Target, a bacterial cold shock protein of the CspA family: MAYGTVKFFNQEKGFGFITPDEGGQDVFVHVSAVQGSTLLREGQKVSYEVGQDRRTGKSRAEDVRGA

Starting antibody Fv: VH: QVQLVQSGAEVKKPGSSVKVSCKASGGTGSSKDLSWVRQAPGQGLEWMGWIMTRSRYTNYAQKFQGRVIITADESSNTAYMELNSLKSEDTAVYYCAKIEFILVEGPGPSVDGFLDIWGQGTMVTVSS VL: DIVLTQTPLSLPVSLGDQASISCRSSQSLSDDDGISDVHWYLQKPGQSPKLLIYKTSTRYSGVPDRFSGSGSGTDFTLKISRVEAEDLGVYFCSQEDVLLETTFGAGTKLELK

Predicted structure:
Amino acid sequence: MAYGTVKFFNQEKGFGFITPDEGGQDVFVHVSAVQGSTLLREGQKVSYEVGQDRRTGKSRAEDVRGA
Amino acid sequence: QVQLVQSGAEVKKPGSSVKVSCKASGGTGSSKDLSWVRQAPGQGLEWMGWIMTRSRYTNYAQKFQGRVIITADESSNTAYMELNSLKSEDTAVYYCAKIEFILVEGPGPSVDGFLDIWGQGTMVTVSS
Amino acid sequence: DIVLTQTPLSLPVSLGDQASISCRSSQSLSDDDGISDVHWYLQKPGQSPKLLIYKTSTRYSGVPDRFSGSGSGTDFTLKISRVEAEDLGVYFCSQEDVLLETTFGAGTKLELK
Repeated sequence: MAYGTVKFFNQEKGFGFITPDEGGQDVFVHVSAVQGSTLLREGQKVSYEVGQDRRTGKSRAEDVRGA
Repeated sequence: QVQLVQSGAEVKKPGSSVKVSCKASGGTGSSKDLSWVRQAPGQGLEWMGWIMTRSRYTNYAQKFQGRVIITADESSNTAYMELNSLKSEDTAVYYCAKIEFILVEGPGPSVDGFLDIWGQGTMVTVSS
Repeated sequence: DIVLTQTPLSLPVSLGDQASISCRSSQSLSDDDGISDVHWYLQKPGQSPKLLIYKTSTRYSGVPDRFSGSGSGTDFTLKISRVEAEDLGVYFCSQEDVLLETTFGAGTKLELK
């Protein structure tokens, strides 16, 4: 379980980036990983699990929830 | 139909800073998200960073972290790349280029991007 | 991280030749073969780079049919079926990571023999 803040979200393409509370690189999120509402907003606090992006093999956010 | 017009060539001394502008015109719809790429004489292309111009969210290449500042002014449709503490190795043509996003469909959708429209380039020469 | 290796670095041709340019990623980005992509740009002498092909094989608007792209995983190829004078220049491949950080290959200069 990780926590962070949505720094960017493109509503039309359904993707964005989360800045982790613990620091480090920002984490990719796609709207399909968001539980409940499919809309994320800049500045929104979230909790998430770390998964693997299938295109790049790099980390991405999964099971994203408002915190 | 989108066009990117950059500021003119500059000659700079080592240790100084340069700020290159990139003005977007044409096209319709949302903001123009931009990458900055440079090319030293006779060399390849080197990505410097990008900006999501509406949110002003930036990401910089590790090599330039701490020296580059990318900003945007939505009211003028203009983005800026500032490079500080210039060295002779920073002599290059600096380009801005528009990012086009692609959704990669399937389970766990992802995103890719490419640079579809490029500015004309700005030559920055760093010499004593 | 990821390095894109283009071969050859210089490709001398005669007009009308078929040309083939390789772009290889230093490692597979994922276990899902075929979902990784490259993009191809042409920089003609004295000009800015211009997009030719995105998503490995999709020609950008206005790009002639003689250009084709293929590949998957770590190995990608750009082919020109019959080289014309306006095709001369330097070809770059690129890939983006999930943070949309771009890596470029070093370029392949297509030039007359």

The site was the target's β-sheet face, with the aromatics F8, F15, F17, F28 and H30, plus the basic stretch from Q52 to R60. CDR-H2, CDR-H3 and CDR-L3 covered the aromatics, while CDR-L1, CDR-H3 and CDR-L3 surrounded R54 and R55.

H: and L: mark the antibody's heavy and light chains, each numbered sequentially, and unprefixed residues are the target's. Every structure and binding effect here was computed, and none was measured. Each round modified the incumbent, meaning the best design up to that point.

## Round 1

With L:S30→P and L:L99→F, predicted binding stayed put. Proline in CDR-L1 gave up the serine's hydrogen bond to the R54 backbone. In CDR-L3, phenylalanine kept the leucine's contact with F17 and traded Q25 for K58. A salt bridge formed between L:E101 and K58 while one between H:D112 and R55 broke, so gains and losses may have cancelled. Neither substitution was kept.

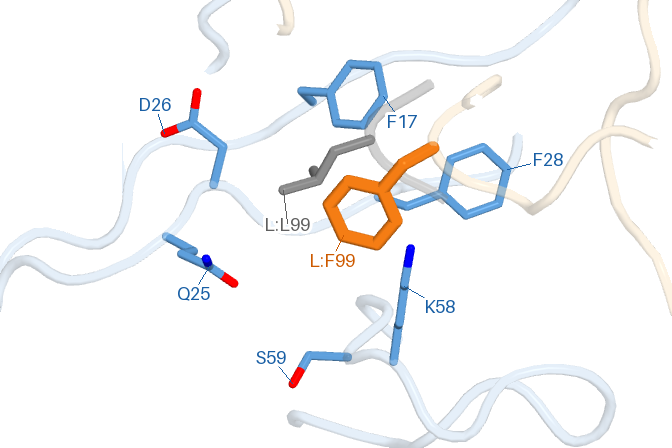
L:L99→F near F17, Q25 and K58, with the old side chain gray, the new one orange and target residues blue. The close-ups each come from a single predicted structure, whose polar contacts are dashed; a bond that most other predictions lack is treated as absent in the text.

## Round 2

Once H:F101→Y and H:V104→I were in CDR-H3, predicted affinity was higher. The tyrosine stayed against F15, though it lost the phenylalanine's contact with K13. Isoleucine lay against R55 as valine had, and L:D32 picked up R54. A slightly larger hydrophobe could cover more of the arginine's aliphatic stem, but the contacts did not clearly explain the gain. Both substitutions carried forward.

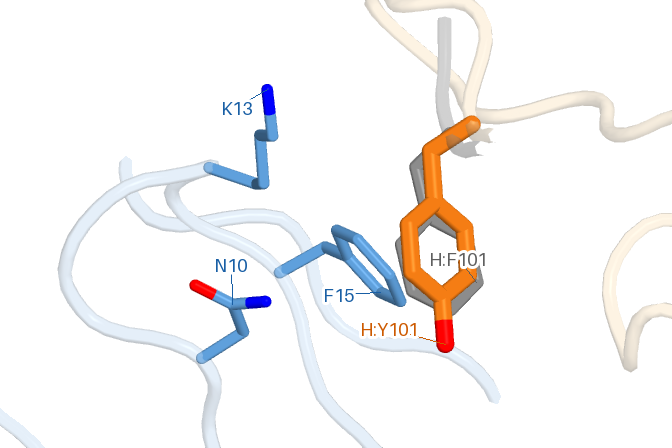
H:F101→Y with N10, K13 and F15.

## Round 3

H:V111→I and L:L29→Y made a tighter binder than the incumbent in the model. Isoleucine preserved the valine's contacts with F15 and F28 and its backbone hydrogen bond to R55. The bigger change was in CDR-L1, where leucine had reached only T56. Tyrosine spread across Q52, R54, T56 and G57 and hydrogen-bonded to Q52. A broad ring with a polar tip plausibly suited this polar loop, although the isoleucine may also have helped. Both were kept.

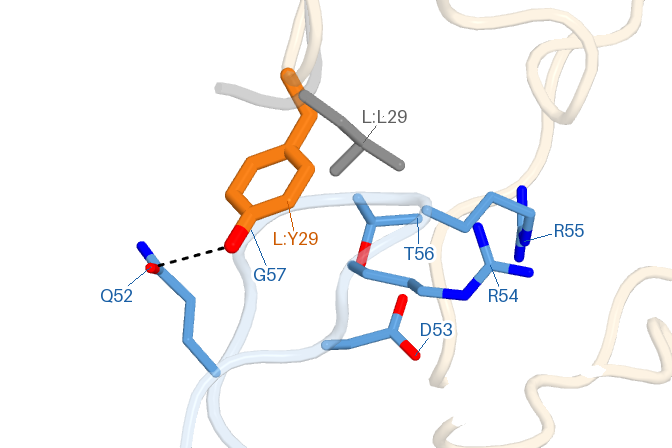
L:L29→Y with Q52, R54, T56 and G57.

## Round 4

After L:Y29→L and L:D97→E, the incumbent remained the better predicted binder by a wide margin. Leucine fell back to touching only T56, losing the Q52 hydrogen bond. Glutamate in CDR-L3 retained the aspartate's K58 salt bridge and backbone bond to R55. That made the missing tyrosine the likelier cause, though a cost from the longer acid could not be excluded.

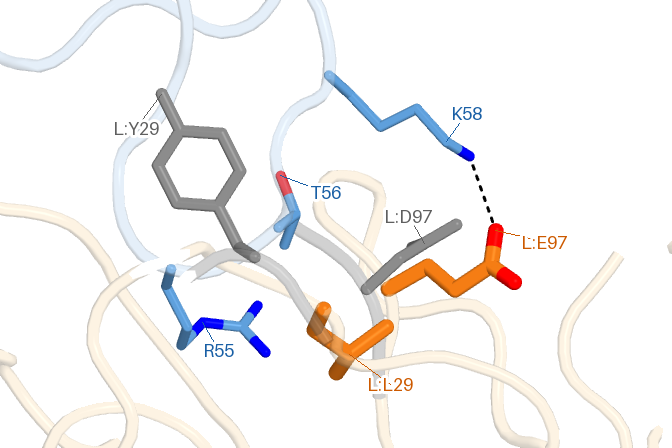
L:Y29→L and L:D97→E with R55, T56 and K58, the old binder laid onto the new pose.

## Round 5

According to the prediction, H:Y57→T and H:D112→S made the antibody better at holding the target. In CDR-H2, threonine kept K7 and F8 but gave up the tyrosine's F17 contact and D26 hydrogen bond. Next door, H:T58 gained a backbone hydrogen bond to K7, and L:L99 reached D26. Perhaps the smaller side chain let the loop settle closer to the sheet. Serine only grazed R55, where aspartate had rested, while H:I104 regained contact with that arginine. Both substitutions entered the incumbent.

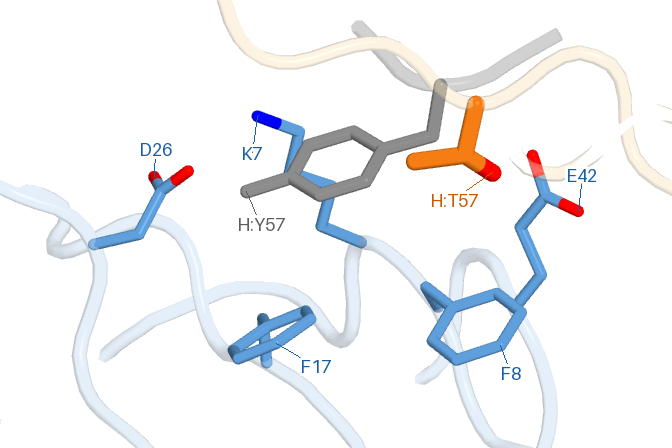
H:Y57→T with K7, F8, F17 and D26.

## Round 6

With L:Y29→D and L:L99→F, the complex was predicted to form less readily. Aspartate touched R55 without forming a salt bridge, and the tyrosine's hold on the loop was gone. Phenylalanine added V27, F28 and K58 to the leucine's F17 and D26, but L:L100 lost F17. The extra ring contacts apparently did not make up for those losses, and the pair was dropped.

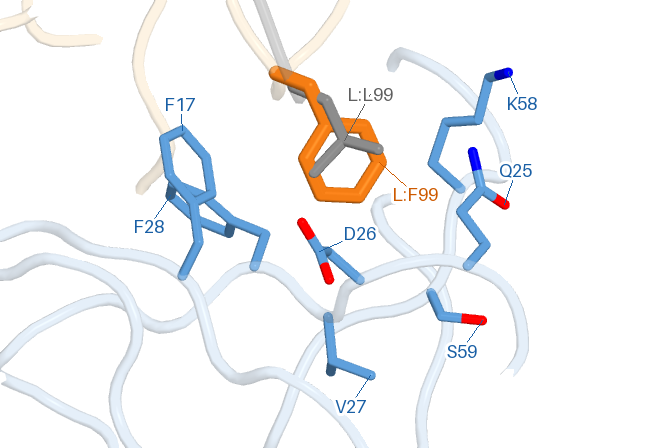
L:L99→F with F17, D26, V27, F28 and K58.

## Round 7

When H:T58→S and L:D97→A were made, predicted binding went down sharply. Serine lost the threonine's backbone hydrogen bond to K7, possibly because the β-branch had helped hold the strand in shape. Alanine made a backbone bond to R55 but could not replace the aspartate's salt bridge with K58. Either lost lysine interaction could have mattered, and neither substitution stayed.

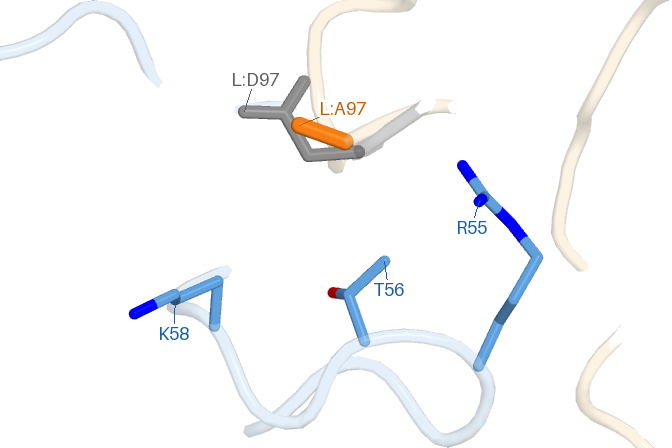
L:D97→A with R55, T56 and K58.

## Round 8

Once H:L103→R and H:P107→R were in CDR-H3, modelled affinity was lower. Leucine had only brushed K13, and its replacement hydrogen-bonded to the E12 backbone while bringing a positive charge close to that lysine. H:R107 lay against R54, again like charge against like, and lost the proline's backbone bond to it. Repulsion was a reasonable explanation, and the incumbent stood.

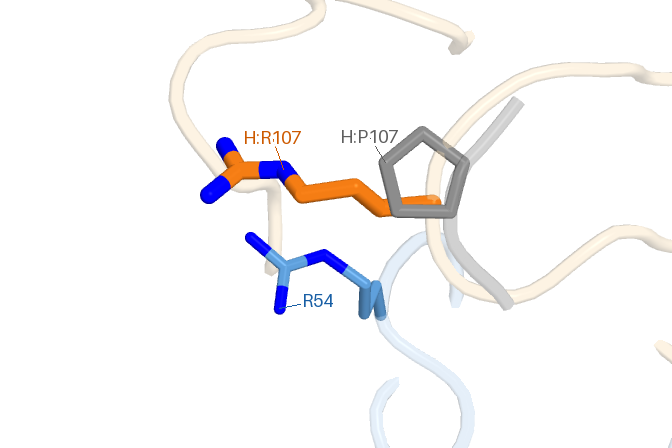
H:P107→R beside R54.

## Round 9

H:L103→V and H:P109→V gave a looser predicted binder and were discarded. H:V103 skimmed K13 just as leucine had, and H:V109 kept the proline's H30 contact and backbone bond to R60. Elsewhere, L:L100 lost F17 and L:V98 gained K58. These small shifts did not explain the result, though removing proline may have made CDR-H3 more costly to order.

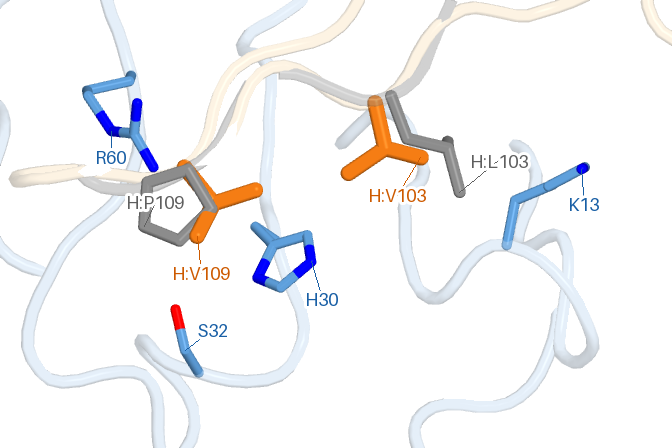
H:P109→V and H:L103→V with K13, H30, S32 and R60.

## Round 10

H:M52→K and L:L100→G left the incumbent far ahead as a predicted binder. Methionine in CDR-H2 had rested on F8, and leucine in CDR-L3 on F15 and F17. The variant could not be placed reliably on the target, so its contacts were unknown. Putting a charge against one part of the aromatic patch while stripping a side chain from another probably undermined the hydrophobic center of the interface.

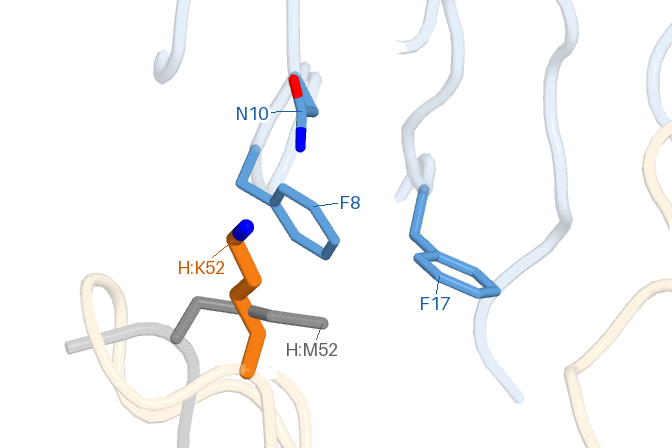
H:M52→K with F8, N10 and F17.

## Round 11

By the prediction, L:V98→W and L:L99→Y made the antibody much worse at holding the target. Tryptophan added F17 and K58 to the valine's F28 and D53. Tyrosine kept F17 and D26, reached Q25 and hydrogen-bonded to the D26 backbone. However, the pose shifted, and heavy-chain backbone bonds to K7, R54 and R60 disappeared. The added CDR-L3 bulk seemed to push the heavy chain out of position, and the pair was rejected.

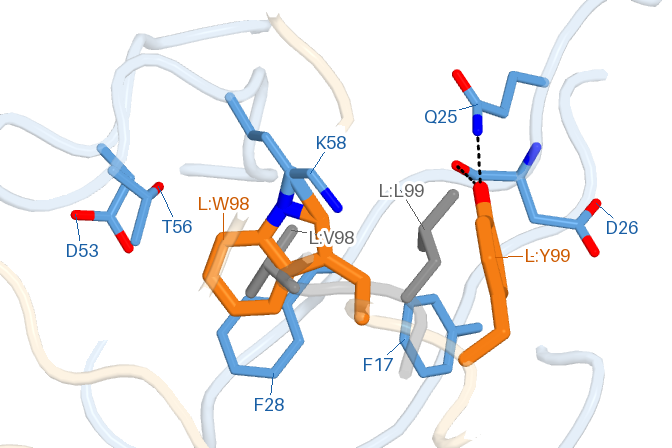
L:V98→W and L:L99→Y with F17, D26, F28, D53 and K58.

## Round 12

After L:Y29→G and L:L100→F, the modelled complex formed less readily. Glycine kept only a faint touch on the R54 to G57 loop and lost Q52. Phenylalanine met F15 and F17 as leucine had, offering no new partner. CDR-H3 gained contacts with H30 and S32, but the H:T58 bond to K7 went. Losing the tyrosine again looked costly, and the incumbent was retained.

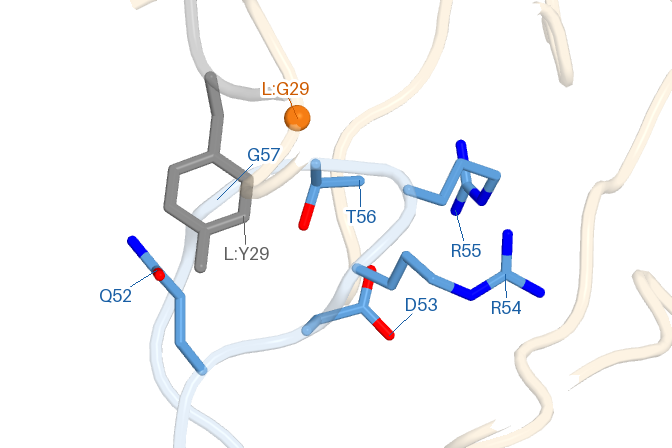
L:Y29→G with Q52, R54, R55, T56 and G57.

## Round 13

With H:T57→A and L:S30→R, predicted binding was about the same. Alanine kept K7 and let go of F8, suggesting that the threonine's contact there was dispensable. Neither serine nor arginine at L:30 engaged the target consistently, which may be why this added positive charge was tolerated. The incumbent did not change.

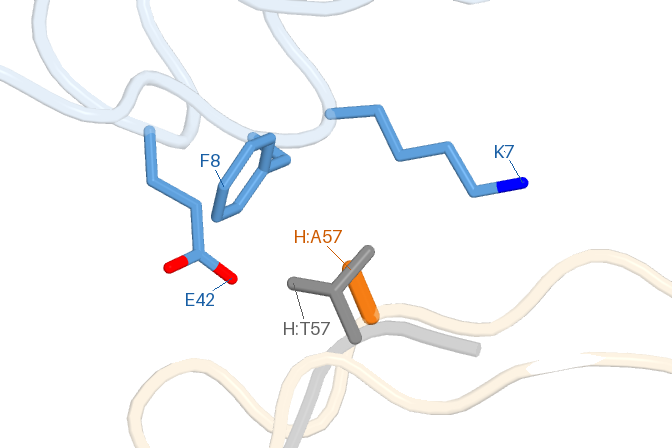
H:T57→A with K7, F8 and E42.

## Round 14

Once L:E96→F and L:V98→Y were in CDR-L3, expected affinity was far lower. Phenylalanine lost the glutamate's backbone hydrogen bond to R55 and removed a negative charge near a basic loop. Tyrosine kept F28 but swapped D53 for K58, and the L:D97 salt bridge to K58 broke. As in round 11, a large ring at L:98 may have crowded its neighbors. Both were dropped.

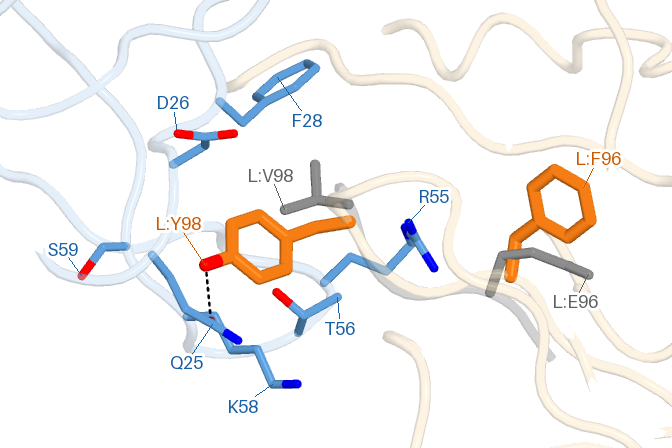
L:V98→Y and L:E96→F with F28, R55, T56 and K58.

## Round 15

H:S112→K and L:Y29→S made a much looser binder in the model. Neither new side chain held a lasting target contact, so the light touch on R55 and the tyrosine's whole footprint were lost. CDR-H3 also lost H:I104 against R55 and its hydrogen bonds to D53 and R54. A lysine near R55 may have compounded the loss of the ring. The incumbent stayed.

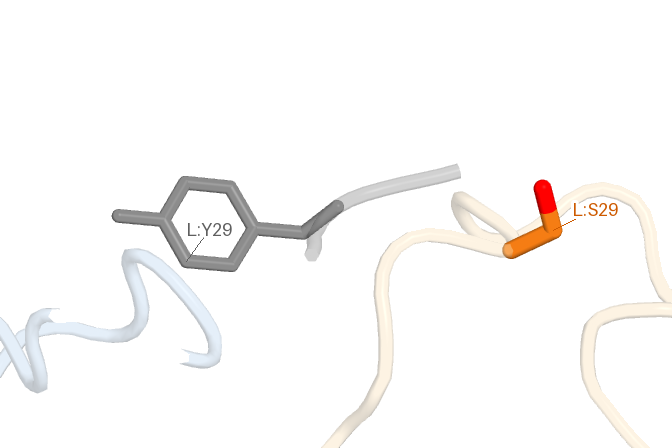
L:Y29→S, with the old binder laid onto the new pose and no target residue close enough to be drawn.

## Round 16

Against the variant with H:S112→Y and L:I35→D, the incumbent was still the better predicted binder. Tyrosine made fuller contact with R55 than serine had, but H:I104 lost that arginine and H:P107 lost its bond to R54. In CDR-L1, aspartate formed a salt bridge with R54 in place of isoleucine's packing against R54 and R55. An exposed ion pair may have been worth less than nonpolar cover for the arginine stems.

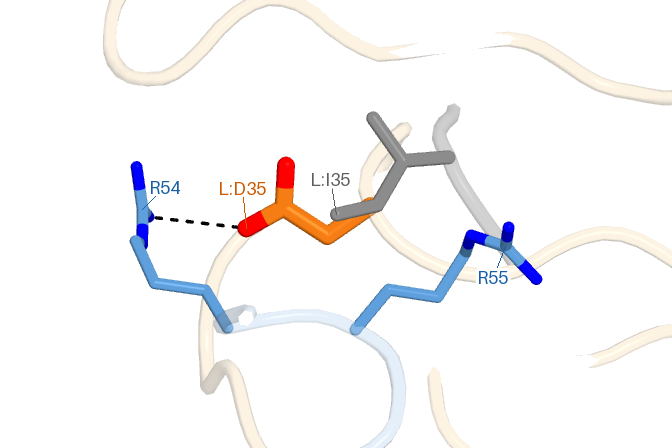
L:I35→D with R54 and R55.

## Round 17

According to the prediction, H:N59→I and H:S112→G left the antibody far worse at holding the target. Asparagine in CDR-H2 had only skirted K7. Isoleucine reached F17 instead, while L:L100 lost both F15 and F17, hinting at competition for the same surface. Glycine grazed R55 as serine had, though it may have loosened CDR-H3. Neither was kept.

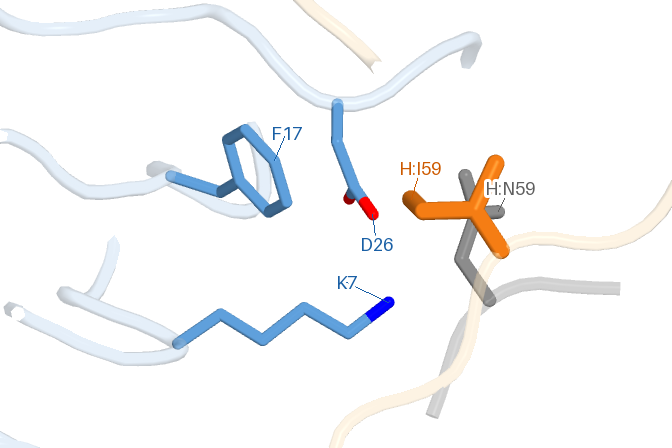
H:N59→I with K7, F17 and D26.

## The resulting design

The best design was the one from round 5: VH: QVQLVQSGAEVKKPGSSVKVSCKASGGTGSSKDLSWVRQAPGQGLEWMGWIMTRSRTTNYAQKFQGRVIITADESSNTAYMELNSLKSEDTAVYYCAKIEYILIEGPGPSISGFLDIWGQGTMVTVSS VL: DIVLTQTPLSLPVSLGDQASISCRSSQSYSDDDGISDVHWYLQKPGQSPKLLIYKTSTRYSGVPDRFSGSGSGTDFTLKISRVEAEDLGVYFCSQEDVLLETTFGAGTKLELK

It carried H:Y57→T, H:F101→Y, H:V104→I, H:V111→I, H:D112→S and L:L29→Y. It was predicted to bind far better than the start, with a confidently modelled interface.

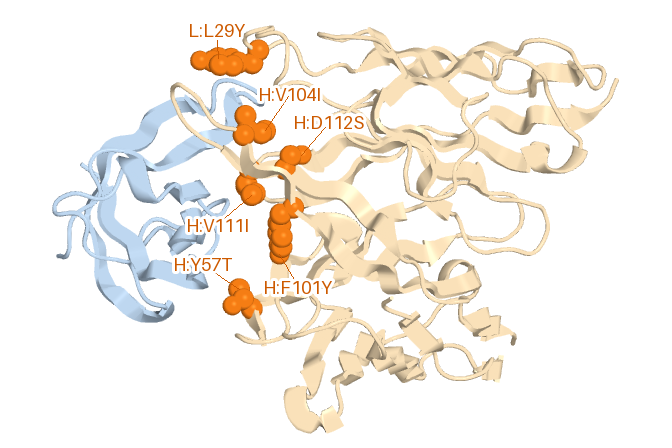
The whole final complex, with the target pale blue, the binder pale orange and side chains that differ from the start as orange spheres.

## What this target wants

Substitutions came in pairs, so preferences at single positions were inferences. On the aromatic face, the predictions favored hydrophobic cover: H:M52 on F8, H:W50 and L:L99 on F17, H:Y101 on F15, L:L100 across F15 and F17, and H:I111 and L:V98 on F28. Aliphatic side chains suited L:98 to L:100, where no variant with an added ring improved on the incumbent. A small residue at H:57 worked alongside H:T58 and its backbone bond to K7.

At the basic loop, the predictions favored tyrosine at L:29, since every variant that removed it fell behind. They also favored isoleucines at L:35 and H:104 against the arginines, aspartate at L:97 opposite K58, serine at H:112, and keeping the backbone bonds from H:P107, H:G108, H:P109, H:I111 and L:E96.

They argued against positive charge beside K13, R54, R55 or the aromatic patch, against replacing the CDR-H3 prolines, and against bulk that gained local contacts at the expense of existing ones.